# Designing an antibody Fv against a DUF3343 protein

The starting design is an antibody Fv of 226 residues, modelled against a DUF3343 domain-containing protein from Intestinibacter. The target sequence may represent just one domain of that protein.

Target: MNEMYIISFNSTHQAIKCDKVFGKNEMDYAVLPTPREITQSCGISIKFSIENIDNVKEIIDENQIEYKGMYKIFKQDGKKQVEEIN

Starting design: VH: EVQLQESGPSLVKPSQTLSLTCSVTGDSITNGLHNWIRKFPGNKLEYMGYIFPGDLTSYSPSLKSRISITRDTSKNQHYLQLNSVTSEDTATYYCASGNSEYFGALEYWGQGTTLTVSS VL: DIVMTQSHKFMSTSVGHRVSITCKASQDIGEQVAWYQQKPGQSPKLLIYWASDRYTGVPDRFTGSGSGTDFTLTISNVQSEDLADYFCQQSYRNIYTFGGGTKLEIK

Predicted complex (target, then binder):
Amino acid sequence: MNEMYIISFNSTHQAIKCDKVFGKNEMDYAVLPTPREITQSCGISIKFSIENIDNVKEIIDENQIEYKGMYKIFKQDGKKQVEEIN
Amino acid sequence: EVQLQESGPSLVKPSQTLSLTCSVTGDSITNGLHNWIRKFPGNKLEYMGYIFPGDLTSYSPSLKSRISITRDTSKNQHYLQLNSVTSEDTATYYCASGNSEYFGALEYWGQGTTLTVSS
Amino acid sequence: DIVMTQSHKFMSTSVGHRVSITCKASQDIGEQVAWYQQKPGQSPKLLIYWASDRYTGVPDRFTGSGSGTDFTLTISNVQSEDLADYFCQQSYRNIYTFGGGTKLEIK
Repeated sequence: MNEMYIISFNSTHQAIKCDKVFGKNEMDYAVLPTPREITQSCGISIKFSIENIDNVKEIIDENQIEYKGMYKIFKQDGKKQVEEIN
Repeated sequence: EVQLQESGPSLVKPSQTLSLTCSVTGDSITNGLHNWIRKFPGNKLEYMGYIFPGDLTSYSPSLKSRISITRDTSKNQHYLQLNSVTSEDTATYYCASGNSEYFGALEYWGQGTTLTVSS
Repeated sequence: DIVMTQSHKFMSTSVGHRVSITCKASQDIGEQVAWYQQKPGQSPKLLIYWASDRYTGVPDRFTGSGSGTDFTLTISNVQSEDLADYFCQQSYRNIYTFGGGTKLEIK
């Protein structure tokens, strides 16, 4: 598995809320810096496992967390790539 | 050319508060994840915690009641405070940073500062 | 917490030989492992991230492998300057954790 999945946010407040909620629910996640390729986003992103995406979306909806988008980060030919996922 | 440097006392008495500074040059501390790690005399590394923009912090559960990480972006510095120290807190303390390009790995490390807790 | 176990605290080898340092995770962490080298008197340096990707400037003789729970750092054609402590680190979830370290001695 040579790819990572993240949630980015429009505000630091929503990112912090997501961190608290994921922590409370004992989710498999990590907090990391937002990639430069994702513009108009706060500097905090949350990494999650793609296998858990349905649970991640359910938790986000249940807690009314507003986010900018979900992205896949991977390396292709030694260069970092960032693609939005739906 | 990112450089991190720890500074602070080399000796602290039991029950006192340890306070260390990480000074960063070559990049803003608002970029990347900024972390504290310590290495014990037995060569074990312990991840202590991090600070992010918006002062979002997270701490190791074993330290959560005693640790505080803060920052001053105008000085490009972040700070470790550990309360109620004991001889078990004797270690070399490092600050370190990483970004998403290395998937959570710590790319830059300070030189380390050794702190002894002794009466 | 995810426990990272390096079963050998000490290993000894000779220049030109090959050595493998192992690390086991307490749960499946995919490939989200990094390896660090710490030479005497120095701070740790990143060698490998994402289980197998070499950090910039790391010699080809350092190779990372594994996925799931079992990870290996292999040093081929060992050099005298490879005398160091080697640590694995999980980057799968907060709070990151390190293995106990393996000290490599060169005869």

Binder residues carry the prefix H: for the heavy chain or L: for the light chain, and target residues have no prefix. Numbering is sequential along each chain shown. All structures and outcomes here are computed, and none is measured by experiment.

The heavy chain makes mostly nonpolar contacts. H:F52 lies against the strand residues V31, L32, P33 and I44, while H:L56 reaches the helix at I16 and D19. In CDR-H3, H:S100 meets P35, H:E101 forms a salt bridge with K80, and H:F103 rests on M4 and I73.

The light chain's contacts are more polar. L:Q32 and the backbone of L:S91 hydrogen-bond to K47, L:R93 pairs with D28, and L:W50 sits near the target's N-terminus. This design is the first lead.

## 1. L:Y96->T

Carrying L:Y96->T, the binder is predicted to bind about as well as the starting design. The tyrosine, in CDR-L3, only grazes A30 and V31, and the shorter threonine makes no lasting contact. Nearby, L:R93 gains a hydrogen bond to the backbone of M27. The ring appears to contribute little in this pose, or the new bond offsets its loss. The starting design remains the lead.

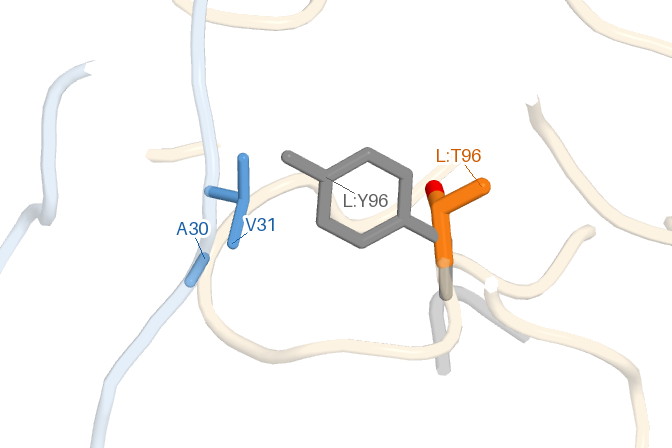
L:Y96->T beside A30 and V31, with the old side chain in gray, the new one in orange and the target's residues in blue. These views use one predicted model apiece and draw its polar contacts as dashes; the discussion ignores those that don't recur across predictions.

## 2. H:G32->I and H:F103->Y

The mutations H:G32->I and H:F103->Y are flagged for a predicted gain in affinity. In CDR-H1, a glycine that only brushes P33 becomes an isoleucine that rests against G43.

In CDR-H3, the tyrosine keeps the contact with M4, exchanges I73 for P35 and K80, and hydrogen-bonds to E37, which a phenylalanine side chain cannot do. H:E101 gives up its salt bridge with K80 and settles against R36, while L:W50 gains I73 and K80.

Added nonpolar surface and a new hydrogen bond could both help, and this variant cannot separate them. Both mutations are carried forward in the new lead.

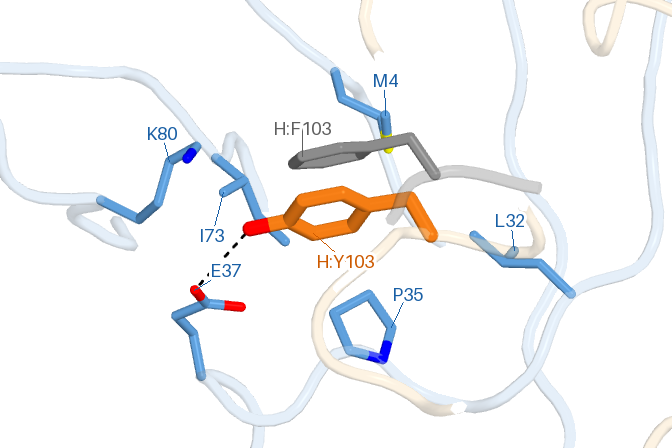
H:F103->Y among M4, P35, E37, I73 and K80, with the old binder laid onto the new pose.

## 3. H:T30->L and L:D53->N

If the current lead receives H:T30->L and L:D53->N, it is expected to bind less strongly. The CDR-H1 threonine has only a glancing contact with R36, and leucine has no steady partner. H:E101 also loses its packing against R36.

The CDR-L2 aspartate forms salt bridges with K75 and K80. Asparagine is similar in size but neutral, and it hydrogen-bonds to N2 instead. Removing a negative charge beside these lysines is a plausible cause, although the two mutations are not tested apart. Neither is kept.

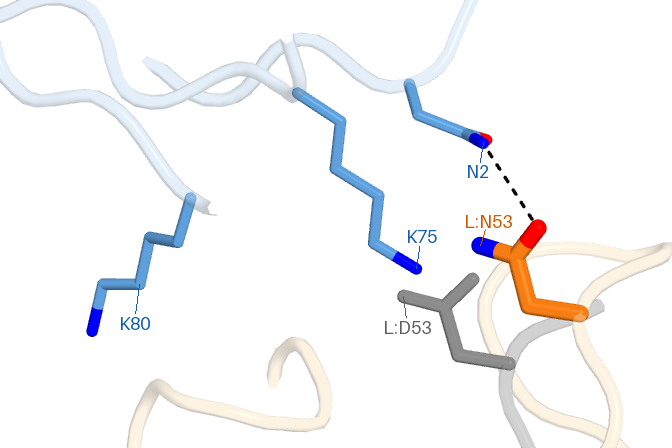
L:D53->N with the target's N2, K75 and K80.

## 4. H:Y103->P

With H:Y103->P, modelled binding is about level with that of the current lead. Proline still touches M4 but lacks the tyrosine's contacts with P35, K80 and E37, and L:D53 loses its salt bridge with K80.

The contacts do not explain why these losses cost so little. Proline restricts the backbone, so it may compensate by holding CDR-H3 in a suitable shape. The lead retains tyrosine.

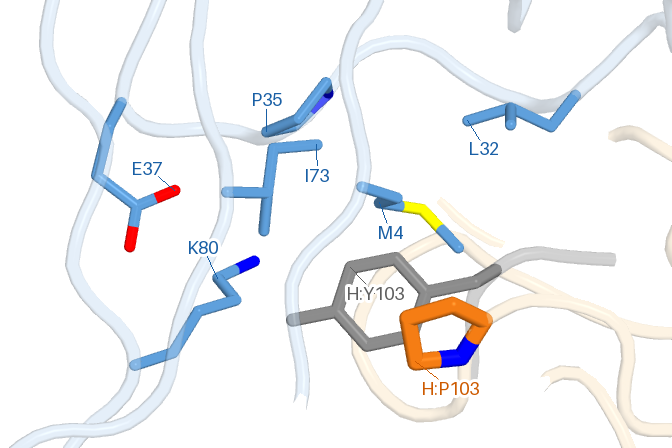
H:Y103->P near M4, P35, E37 and K80.

## 5. L:W50->Q

The prediction for L:W50->Q is a loss of affinity. This CDR-L2 tryptophan spreads across N2, E3, M4, I73 and K80, whereas glutamine makes no persistent contact. A broad, rigid ring can cover both nonpolar side chains and the aliphatic parts of charged ones, and a smaller, flexible amide probably leaves that surface exposed. The tryptophan stays.

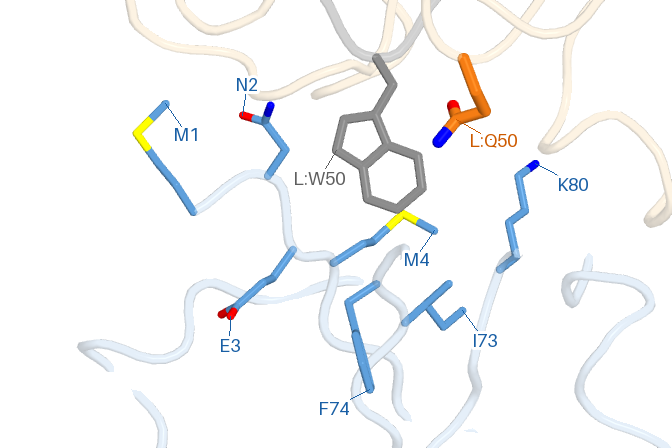
L:W50->Q facing N2, E3, M4, I73 and K80.

## 6. H:F52->L and H:S100->Y

If H:F52->L and H:S100->Y are introduced together, the binder is expected to bind far less strongly than the current lead. In CDR-H2, leucine keeps V31 and I44 but no longer reaches L32 or P33. In CDR-H3, tyrosine keeps P35 but loses the serine's contact with R36.

Other packing goes as well: H:E101 leaves R36, H:Y103 leaves P35, and L:W50 leaves I73. Poorer coverage of the strand, crowding beside the target loop, or both could be responsible. The lead is unchanged.

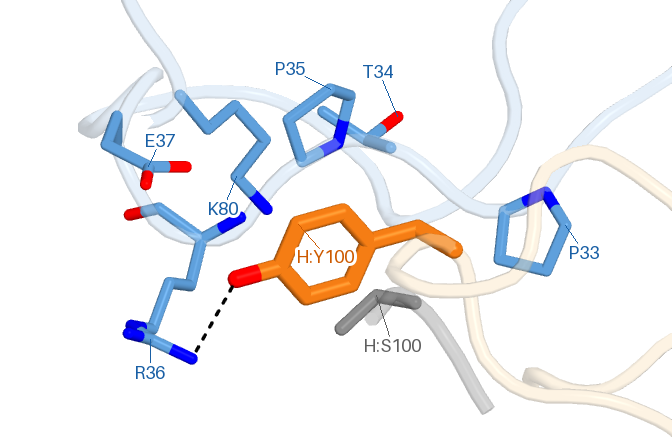
H:S100->Y beside the target segment from P33 to E37, with K80 also drawn.

## 7. H:E107->G

Carrying H:E107->G, the binder shows improved predicted binding relative to the current lead. Neither residue at this CDR-H3 position makes a steady contact with the target, so the contacts offer no explanation. Removing a charge or freeing the backbone may help the rest of the loop settle. This variant becomes the lead, with H:I32, H:Y103 and H:G107.

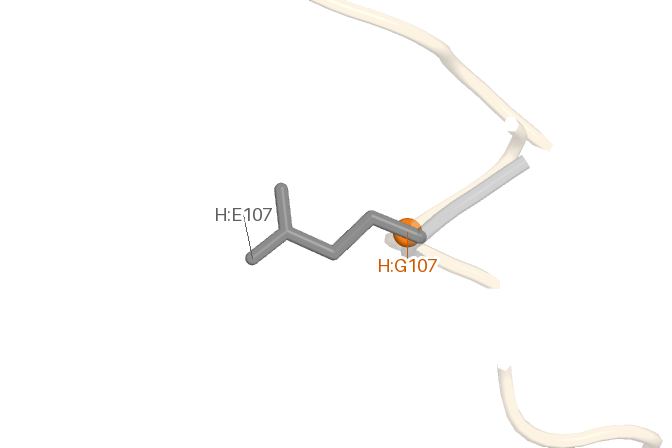
H:E107->G, with no target residue close enough to be drawn.

## 8. H:Y103->S

The mutation H:Y103->S is flagged for a large predicted loss of affinity. Serine hydrogen-bonds to K47 but replaces none of the tyrosine's contacts with M4, P35, K80 or E37.

The changes extend to other residues. H:S100 loses the backbone-to-backbone hydrogen bond it makes with R36 in the current lead, H:E101 loses a salt bridge with R36, and H:L33 comes off P33. Serine has neither tyrosine's reach nor proline's rigidity, which may let CDR-H3 shift. The mutation is dropped.

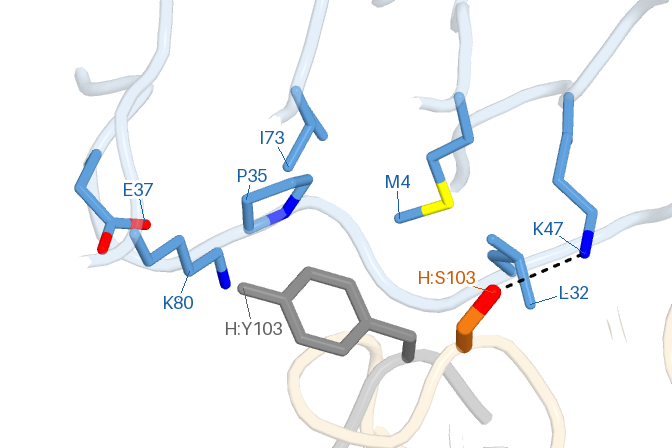
H:Y103->S with M4, P35, E37, K47 and K80.

## 9. H:P53->L and L:E31->T

If the binder takes on H:P53->L and L:E31->T, it is expected to bind about as strongly as the current lead. The CDR-H2 proline lightly touches T12, I16 and I44, while leucine packs against G43 and I44. In CDR-L1, threonine rests on N2 as glutamate does.

Elsewhere, H:Y103 gains packing with E37 and the framework residue L:Y49 hydrogen-bonds to K80, but the backbone of L:W50 loses its bond to K75. These exchanges appear to balance, and the lead stands.

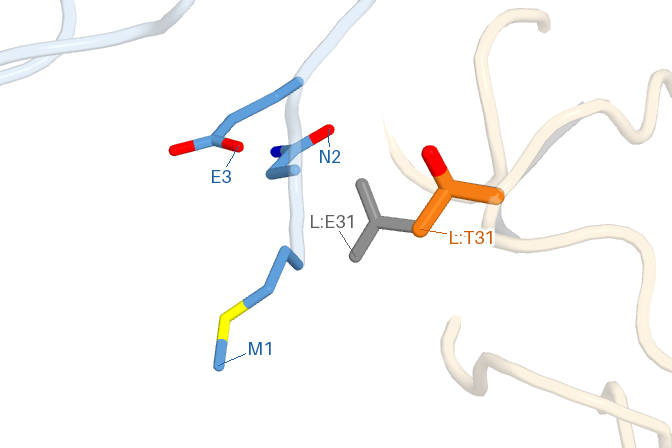
L:E31->T beside M1, N2 and E3.

## 10. H:Y103->F

Reverting one position with H:Y103->F leaves the binder much weaker than the current lead in predicted binding. Phenylalanine packs on M4, I73 and K80, losing P35 and the hydrogen bond to E37. H:S100 gains P33 but loses its backbone bond with R36, and L:Y96 comes off A30.

Only a hydroxyl distinguishes these side chains, so this variant isolates its value in the current lead. It probably steers the ring toward the target loop. The proline result, obtained on an earlier lead, suggests that the E37 bond is not the only way to position CDR-H3. Tyrosine is retained.

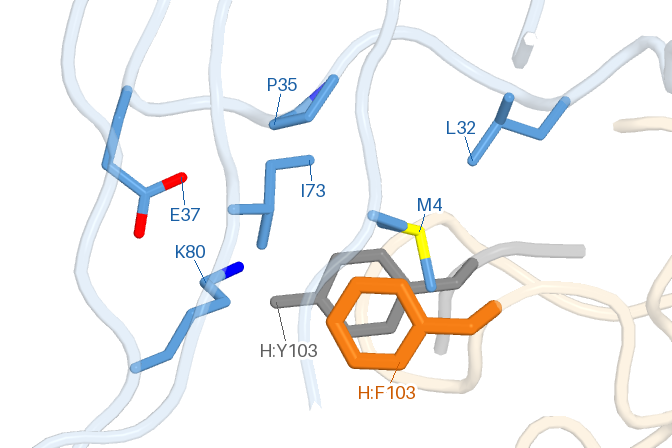
H:Y103->F among M4, P35, E37, I73 and K80.

## 11. L:S91->G

For L:S91->G, the prediction is essentially no change in affinity. This CDR-L3 residue hydrogen-bonds to K47 through its backbone, and glycine makes the same bond. A main-chain contact can survive removal of the side chain as long as the loop keeps its shape. With no gain, the lead keeps serine.

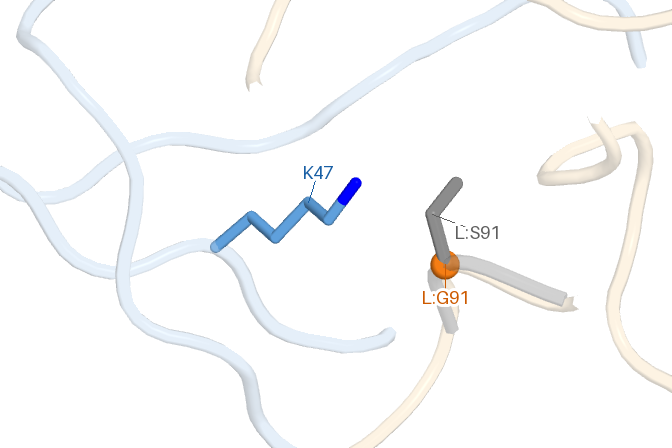
L:S91->G next to K47.

## 12. H:P53->L and L:E31->R

If H:P53->L is paired with L:E31->R, the binder is expected to bind far less strongly than the current lead. Leucine now packs only on I44, and arginine still rests on N2. Farther away, H:F52 loses L32, H:Y103 loses P35, and the backbone bond between H:S100 and R36 disappears.

Variant 9 carries the same leucine and holds level, so the difference lies with arginine in place of threonine. Its length or positive charge may disturb the pose, though its own contact does not show how. Neither mutation is kept.

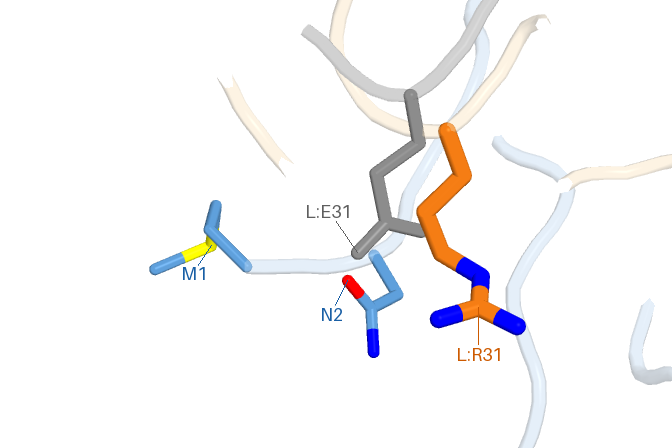
L:E31->R beside M1 and N2.

## 13. H:F52->W and H:Y103->F

Carrying H:F52->W and H:Y103->F, the binder falls far below the current lead in modelled binding. Tryptophan covers the same V31, L32, P33 and I44 as the phenylalanine it replaces. At H:103, the ring again moves to I73 and loses P35 and E37, and H:S100 loses its backbone bond with R36.

L:W50 trades E3 for F74, the backbone of L:Y92 gains a bond to K47, and L:D53 loses its salt bridge with K80. Since H:Y103->F alone produces a large predicted loss, tryptophan need not be harmful, but it provides no rescue. The lead stays as it is.

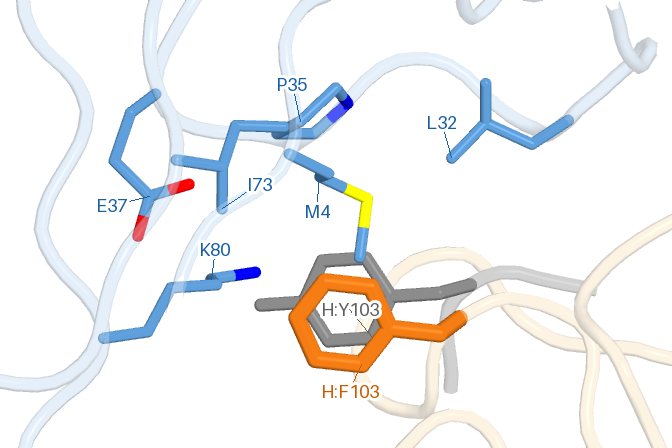
H:Y103->F in this double mutant, with M4, P35, E37, I73 and K80.

## 14. H:N99->W and L:R93->H

Together, H:N99->W and L:R93->H are flagged for a large drop in predicted affinity. The CDR-H3 asparagine just reaches P33, and tryptophan finds no stable contact. Its neighbour H:S100 gains P33 but loses the R36 backbone bond, while H:Y103 loses P35 and E37.

In CDR-L3, the shorter, mostly neutral histidine only skims D28 and Y29, giving up arginine's packing and salt bridge with D28. Either a displaced CDR-H3 or the missing charge pair could account for the drop. Both mutations are discarded.

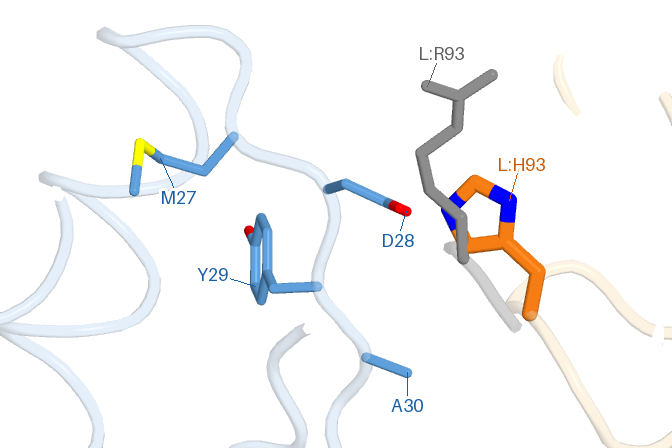
L:R93->H near M27, D28, Y29 and A30.

## 15. H:N99->V and H:Y103->D

If the current lead is given H:N99->V and H:Y103->D, it is expected to bind much less strongly. Valine, like asparagine, only brushes P33. Aspartate forms a salt bridge with K47 and abandons M4, P35, K80 and E37.

H:F52 trades V31 for G43, H:S100 gains P33, and L:E31 bonds to the backbone of N2. The backbone bonds from H:S100 to R36 and from L:W50 to K75 are lost. The resemblance to the serine variant suggests that a short polar residue at H:103 is a poor substitute, though valine may share the blame. Neither mutation is carried forward.

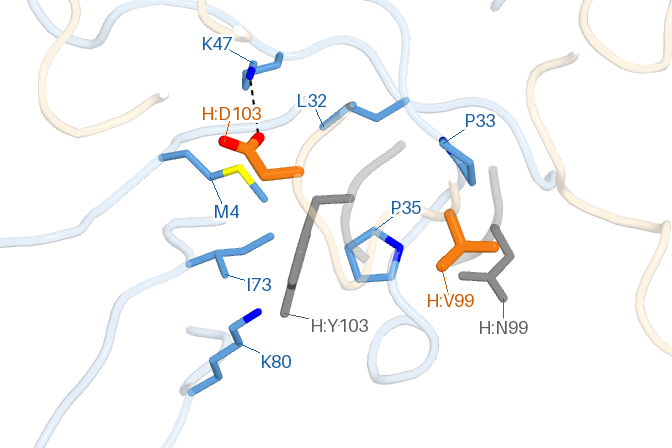
H:Y103->D and H:N99->V with M4, P33, P35, K47 and K80.

## The final design

The best design overall is variant 7, which carries H:G32->I, H:F103->Y and H:E107->G. Its predicted binding is far better than that of the starting design, and its interface is modelled with confidence.

Final design: VH: EVQLQESGPSLVKPSQTLSLTCSVTGDSITNILHNWIRKFPGNKLEYMGYIFPGDLTSYSPSLKSRISITRDTSKNQHYLQLNSVTSEDTATYYCASGNSEYYGALGYWGQGTTLTVSS VL: DIVMTQSHKFMSTSVGHRVSITCKASQDIGEQVAWYQQKPGQSPKLLIYWASDRYTGVPDRFTGSGSGTDFTLTISNVQSEDLADYFCQQSYRNIYTFGGGTKLEIK

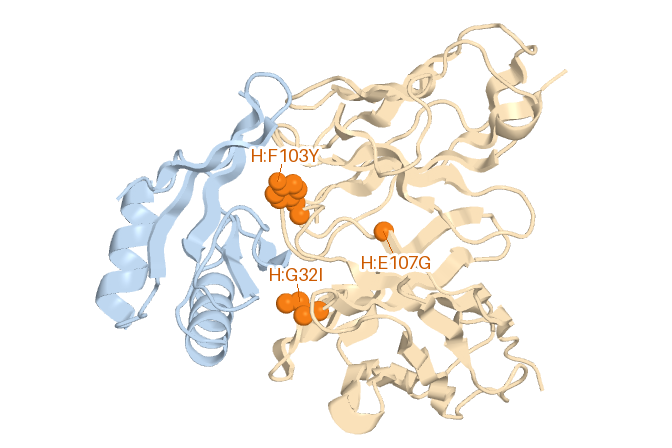
The whole final complex, with the target in pale blue, the binder in pale orange and the side chains that differ from the start as orange spheres.

## What this target wants from a binder

The predictions favor aromatic coverage of the target's strands. Tryptophan at L:50 spans the surface around M4 and I73, and phenylalanine at H:52 covers V31 to P33 and I44, with nonpolar support from H:I32, H:L33 and H:L56.

In CDR-H3, they favor tyrosine at H:103, reaching P35 and E37, and glycine at H:107. Proline at H:103 holds level in the one background tested. The backbone bond between H:S100 and R36 appears to mark a well-seated loop, since its loss repeatedly accompanies large predicted drops.

The preferred designs also keep complementary charges, with L:D53 facing K75 and K80 and L:R93 facing D28, although neither is tested alone. The side chains at L:91 and L:96 seem to matter less.

The predictions argue against glutamine at L:50, arginine at L:31, and phenylalanine or short polar residues at H:103. More tentatively, they discourage bulky residues at H:99 and H:100 and a smaller one at H:52. A new polar contact with K47 does not appear to make up for a weaker hold on the loop from P35 to E37.